# Substitutions in a minibinder against a Staphylococcus polymorphic toxin type 50 domain-containing protein

The target was a polymorphic toxin type 50 domain-containing protein from Staphylococcus, possibly represented here by a single domain.

Target sequence: LLKCYSLNGKIFKVKEMIESGKIKIEINPEKQNRYFLGHKLYLKNKIYALQNDERFPSYTILSIEELNDLLKKCSMTGKILVDKFGFNRKEIINFEKTIGKAYACGKYINAAYGKIHYSKTGSHIVPFVSKEK

Starting minibinder, 82 residues: NDELEELVDDFLDDNGHGAAFREAVKQLSPADRRELGALARRELRRLRRRGSRRARRLFRRLIRMVRRSFSPRMAARILRNV

In silico complex, binder last:
Amino acid sequence: LLKCYSLNGKIFKVKEMIESGKIKIEINPEKQNRYFLGHKLYLKNKIYALQNDERFPSYTILSIEELNDLLKKCSMTGKILVDKFGFNRKEIINFEKTIGKAYACGKYINAAYGKIHYSKTGSHIVPFVSKEK
Amino acid sequence: NDELEELVDDFLDDNGHGAAFREAVKQLSPADRRELGALARRELRRLRRRGSRRARRLFRRLIRMVRRSFSPRMAARILRNV
């Protein structure tokens, strides 16, 4: 795929990090559980957001197995995020189907985008709505 | 410590990590807790220097997290001169 020189350079760096064990292309259930509506960690984060007048956290409607399938199929196909120190271990992917809900404008709305948080111990996917400004 | 850096980065990136940060502070060794505080302080200084609207929002958000997660004495130390 593809041909953006910037994207290709980012892909090479991400591939090197996978081979060196600095990130792992697999869902970490402990981190992902923060984004399941019925999970105690989700509830704790929602309470924190309420107490701090922050947006409520997103949640996914997919299982860990389904998220793993999406991660393995789609990793490095989206917008790989960088800062002035290089790859910041985040990627934005348009999954082109609803993968969860994100809180915006006072309510939860369907989210087809996911922000991938890469990590040495496994990754997690946060549903979000990309056109927010 | 990569895991502590990831905790700060994830908190700054998404609202789904607030309780995780607080729980981590409670469970860390004193040395790791001090390291996490130092990382938070470093990020506060970086955010102050950037000056954008988003950076100011994240700055205030991280200050609140420090105040809610660390003891008052340690929070004061982390926030001194930021």

The site on the target spanned helices (including K31, Y35, K44, N45 and Y48), strands (K90, K115 and H117) and loops (E54, R55, R89 and S119). All structures and outcomes were computational predictions of the binding interface, not measurements. Each trial made one substitution in the binder and was compared with the working design, the best variant up to that point.

## Trial 1: G16W

The predicted outcome for G16W, relative to the starting design, was a large loss. Binder G16, in a loop, only grazed target Y35, and the tryptophan variant could not be placed confidently on the target. The loop may need the small size or backbone freedom of glycine, which was retained.

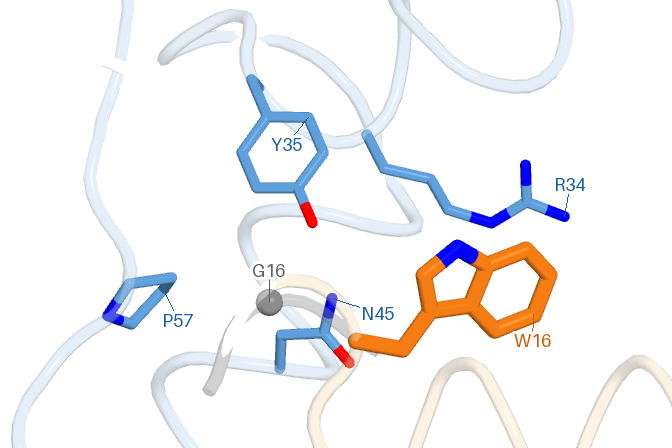
G16W, with the old residue in gray, the new side chain in orange and target R34, Y35, N45 and P57 in blue. The close-ups each come from a single predicted structure, whose polar contacts are dashed; only those that persist from model to model count as bonds in the text.

## Trial 2: R64W

When introduced into the binder, R64W impaired predicted binding. The helix 4 arginine had formed a salt bridge with target E54, whereas the variant had no reliable pose. Removing a positive charge beside this carboxylate plausibly contributed, and R64 was kept.

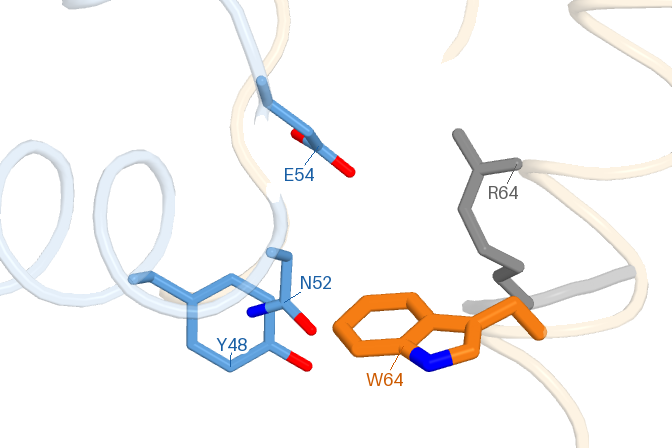
R64W with target Y48, N52 and E54.

## Trial 3: R22T

The R22T variant was predicted to bind about as strongly as the working design. Binder R22, in helix 2, rested against target Y48, which threonine scarcely reached. The arginine's packing therefore seemed to offer little net benefit. The substitution was not adopted.

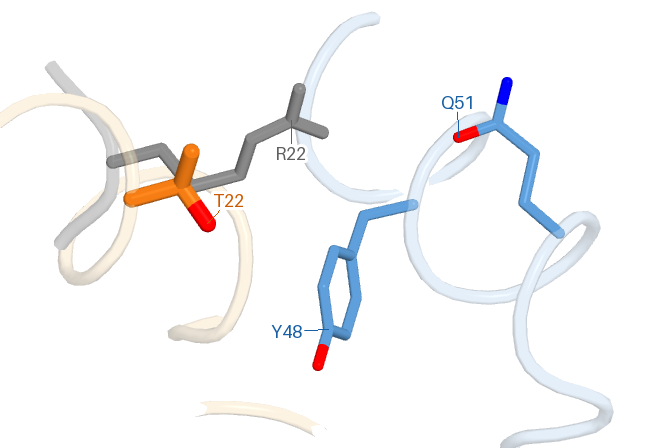
R22T beside target Y48 and Q51.

## Trial 4: G16I

G16I was strongly unfavorable for modelled binding and was discarded. Where glycine had lain lightly against target Y35, isoleucine left the binder's placement uncertain. Since a branched aliphatic residue fared as badly as tryptophan, this loop position appeared intolerant of bulk.

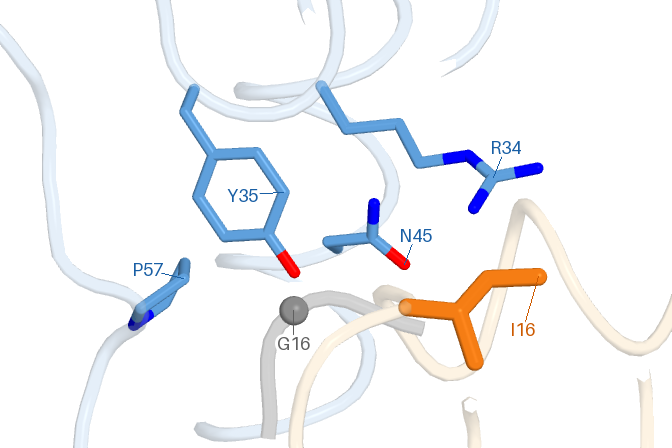
The G16I variant overlaid on the earlier design's pose, with target R34, Y35, N45 and P57.

## Trial 5: R22A

Against the working design, the computed result for R22A was a gain. Alanine gave up the arginine's packing against target Y48 and made no persistent contact of its own, while binder D10 gained packing against target H117. A small, helix-favoring residue may have helped helix 2 settle, which would also fit the lack of benefit from threonine, a poorer helix former. R22A was carried forward.

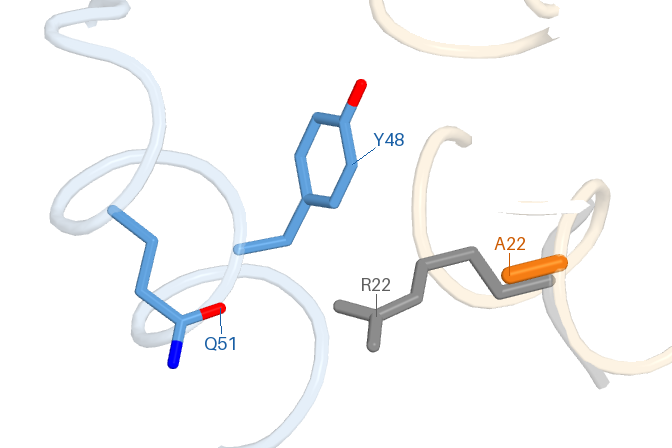
R22A near target Y48 and Q51.

## Trial 6: N15F

Introducing N15F weakened predicted binding. The binder's loop asparagine had both packed against target R55 and hydrogen-bonded to its backbone, but phenylalanine preserved only the packing. Binder H17 and A20 also lost their packing against target H124 and R34, respectively. The polar amide probably supplied something that a nonpolar ring could not, and N15 stayed.

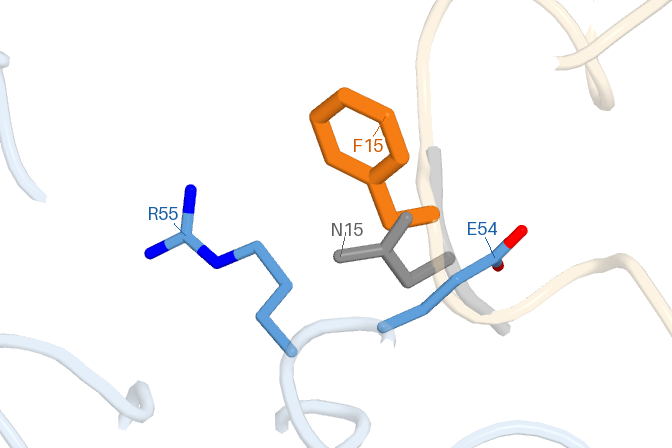
N15F with target E54 and R55.

## Trial 7: A20G

The A20G variant appeared in the model to bind about as well as the working design. Removing this helix 2 methyl group left only a marginal contact with target R34. Binder H17 and A19 lost packing too, but binder E6 and D9 gained hydrogen bonds with target K120 and K90, respectively. These changes may have offset one another, and A20 was retained.

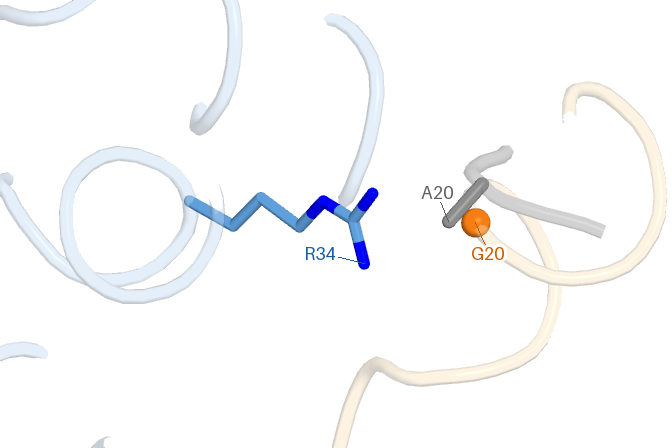
A20G beside target R34.

## Trial 8: E6Y

E6Y was unfavorable for predicted binding. In helix 1, glutamate had made a salt bridge with target K31 and a hydrogen bond to target S119. Tyrosine lost both, although it still packed against S119 and both packed against and hydrogen-bonded to target R89. Binder H17 and R46 also lost packing. The ring's contacts apparently did not compensate for the missing carboxylate, so E6 remained.

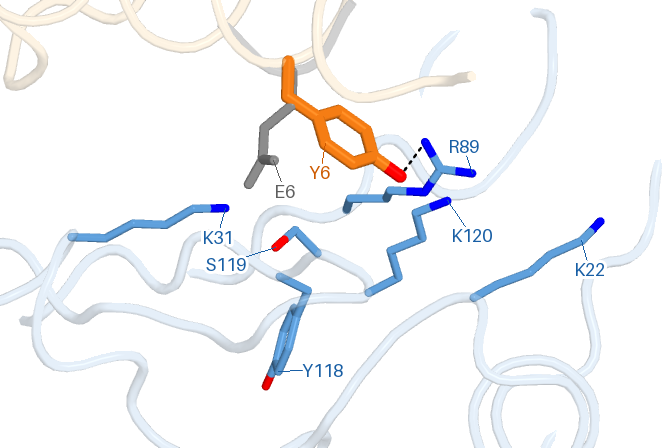
E6Y among target K22, K31, R89, Y118, S119 and K120.

## Trial 9: F11I

Compared with the working design, F11I gave a large loss in computed binding and was rejected. Binder F11, in helix 1, only brushed target Y48, yet no dependable pose emerged with isoleucine. So slight a contact did not explain the result, though the ring may have supported the binder's own fold.

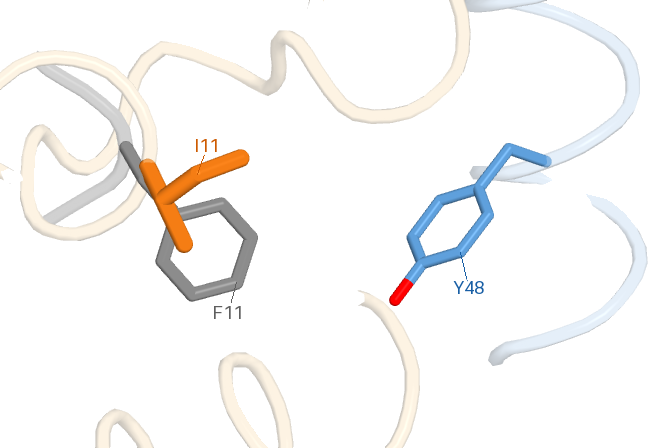
F11I with target Y48.

## Trial 10: A20Q

Placing A20Q in the binder had essentially no effect on predicted binding. Glutamine lay against target R34, as alanine had. Binder N15 gained contacts with target S58 and V126, while binder D10 and H17 lost packing against target H117 and H124, respectively. Together with A20G, this suggested a position tolerant of different sizes. The working design was unchanged.

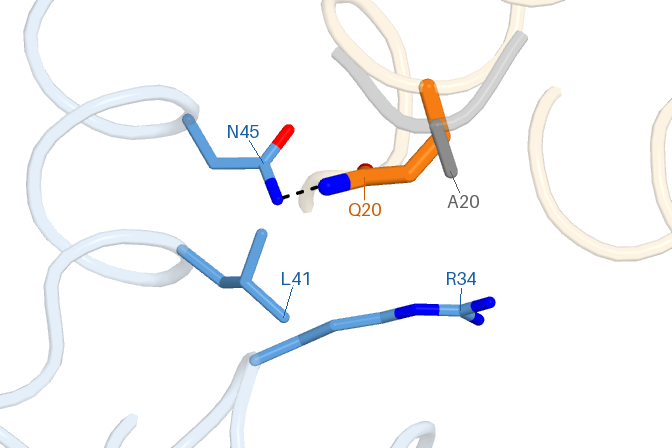
A20Q with target R34, L41 and N45.

## Trial 11: D13M

The D13M variant was expected to bind far less strongly than the working design and was set aside. Binder D13, in helix 1, had packed against target K90 and formed a salt bridge with target K115. Methionine kept the packing but had only a backbone hydrogen bond to K115, and binder A20 and R46 lost contacts. The likeliest cause was the removal of negative charge from a lysine-rich patch.

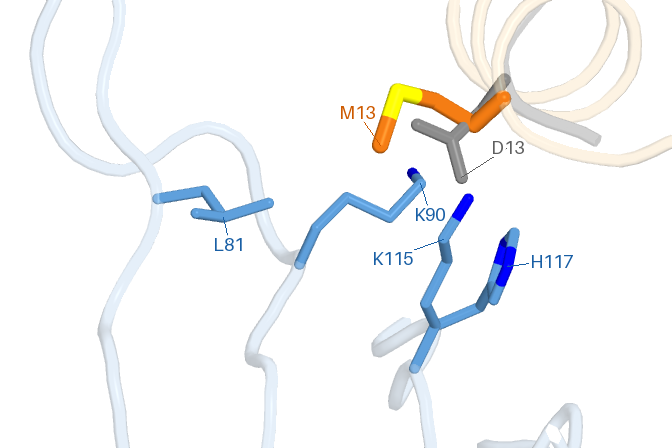
D13M among target L81, K90, K115 and H117.

## Trial 12: E23Q

E23Q was neutral for modelled binding and was not taken forward. The helix 2 glutamate had only skimmed target K44, and glutamine had no lasting contact. At target H117, binder D13 gained a hydrogen bond as binder D10 lost packing; binder A20 also ceased packing against target R34. The charge at this peripheral position seemed dispensable.

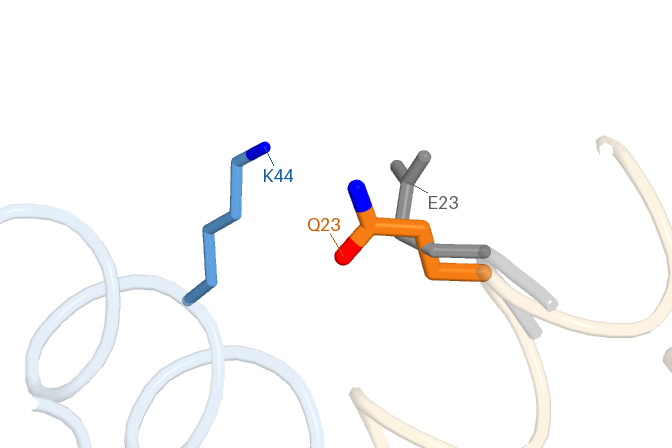
E23Q beside target K44.

## Trial 13: A19Y

With the working design as the reference, the predicted outcome for A19Y was a gain. In helix 2, alanine had packed against target K44 and N45, with a backbone hydrogen bond to the latter. Tyrosine instead lay against target K44 and Y48, where a lysine's aliphatic stem and a neighboring ring plausibly suited an aromatic side chain.

More distant shifts may also have mattered. Binder E6 gained contacts with target R89 and K120, and binder D9 gained a backbone hydrogen bond to target K90. Binder D10 lost its salt bridge with that lysine, and binder H17 and A20 lost packing. A19Y joined R22A in the working design.

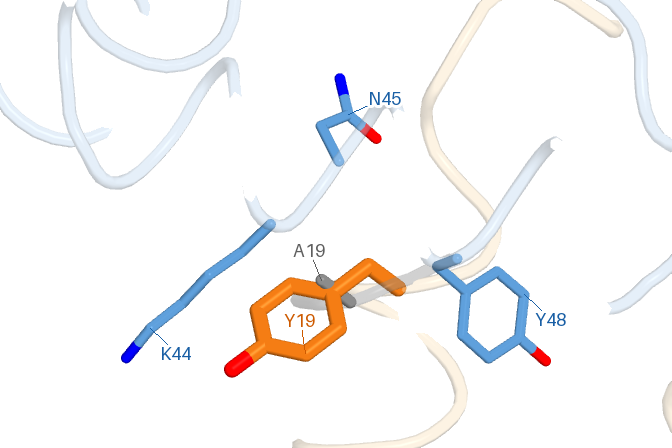
A19Y with target K44, N45 and Y48.

## Trial 14: D13T

In this background, D13T severely impaired predicted binding. Threonine preserved the aspartate's packing against target K90, K115 and H117, but lost the salt bridge to K115 and the hydrogen bond to H117. Elsewhere, binder D10 recovered its salt bridge with target K90, while binder D9 lost one with target R89. As with methionine, packing seemed unable to stand in for the carboxylate, and D13 was kept.

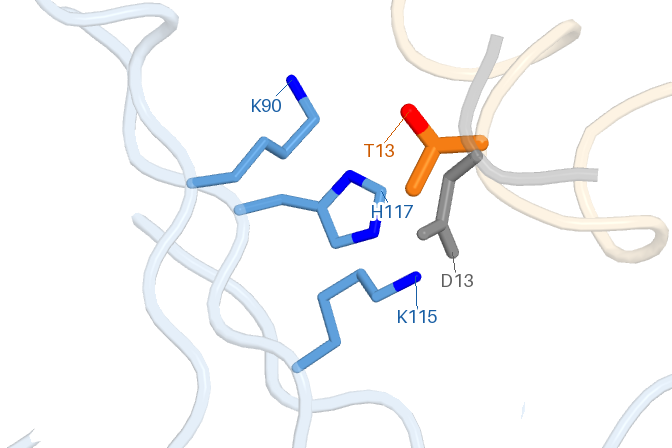
D13T with target K90, K115 and H117.

## Trial 15: G18I

The G18I variant was predicted to bind much more weakly than the working design and was dropped. Isoleucine in helix 2 packed against target Y48, which glycine had hardly contacted. However, binder E6 and D9 lost their hydrogen bonds with target K120 and K90, respectively. The added bulk may have shifted the binder, making a local contact at the expense of helix 1.

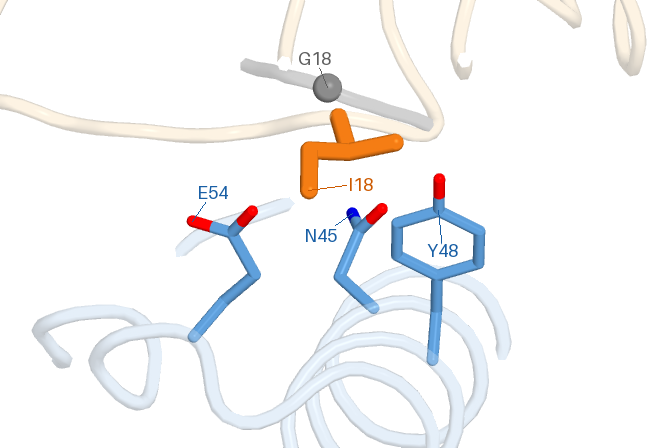
G18I near target N45, Y48 and E54.

## Trial 16: D14G

D14G was neutral for computed binding. The binder's loop aspartate had sat near the like-charged target E54, whereas glycine made no consistent contact. Binder D2 and D10 gained salt bridges with target R89 and K90, respectively, and binder A20 regained packing against target R34. These seemingly helpful changes did not explain the flat result. D14 was retained.

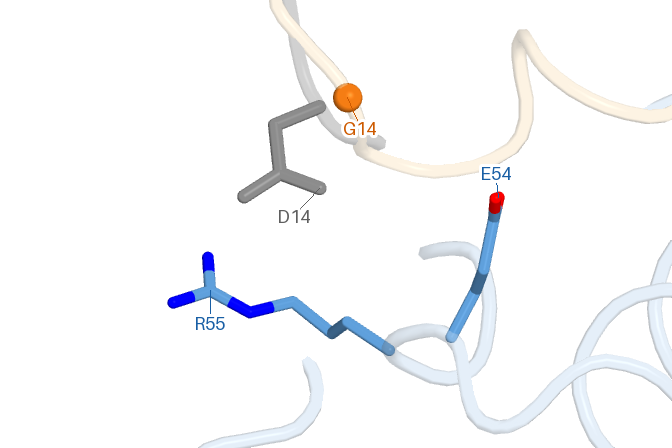
D14G beside target E54 and R55.

## Final design: A19Y+R22A

The best design overall was A19Y+R22A, which had a confidently modelled interface and far better predicted binding than the starting design.

Final sequence: NDELEELVDDFLDDNGHGYAFAEAVKQLSPADRRELGALARRELRRLRRRGSRRARRLFRRLIRMVRRSFSPRMAARILRNV

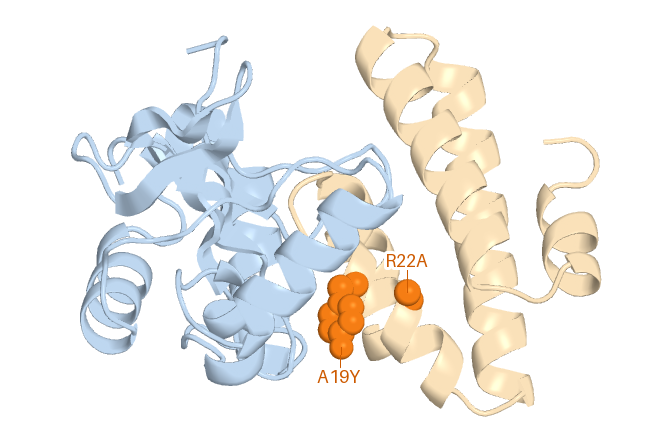
The whole final complex, with the target in pale blue, the binder in pale orange and the A19Y+R22A side chains as orange spheres.

The predictions favored an acidic binder helix 1 facing the target's basic residues. Binder D13 paired with target K115 and H117, and binder E6 with target K31 and S119; both positions did best with their carboxylates. In the following loop, binder N15 was better as a hydrogen-bonding amide than as phenylalanine. Helix 2 favored tyrosine at position 19, against target K44 and Y48, and alanine at position 22, which also packed against Y48 in the final model. In helix 4, binder R61 and R68 formed salt bridges with target E54 but were not varied, and arginine was preferred to tryptophan at position 64.

The predictions argued against removing the charge from binder E6 or D13, adding bulk at binder G16 or G18, or exchanging binder F11 for isoleucine, even though F11 and G18 had little direct contact with the target. Binder positions 14, 20 and 23 tolerated the substitutions tried and appeared to offer the most room for variation.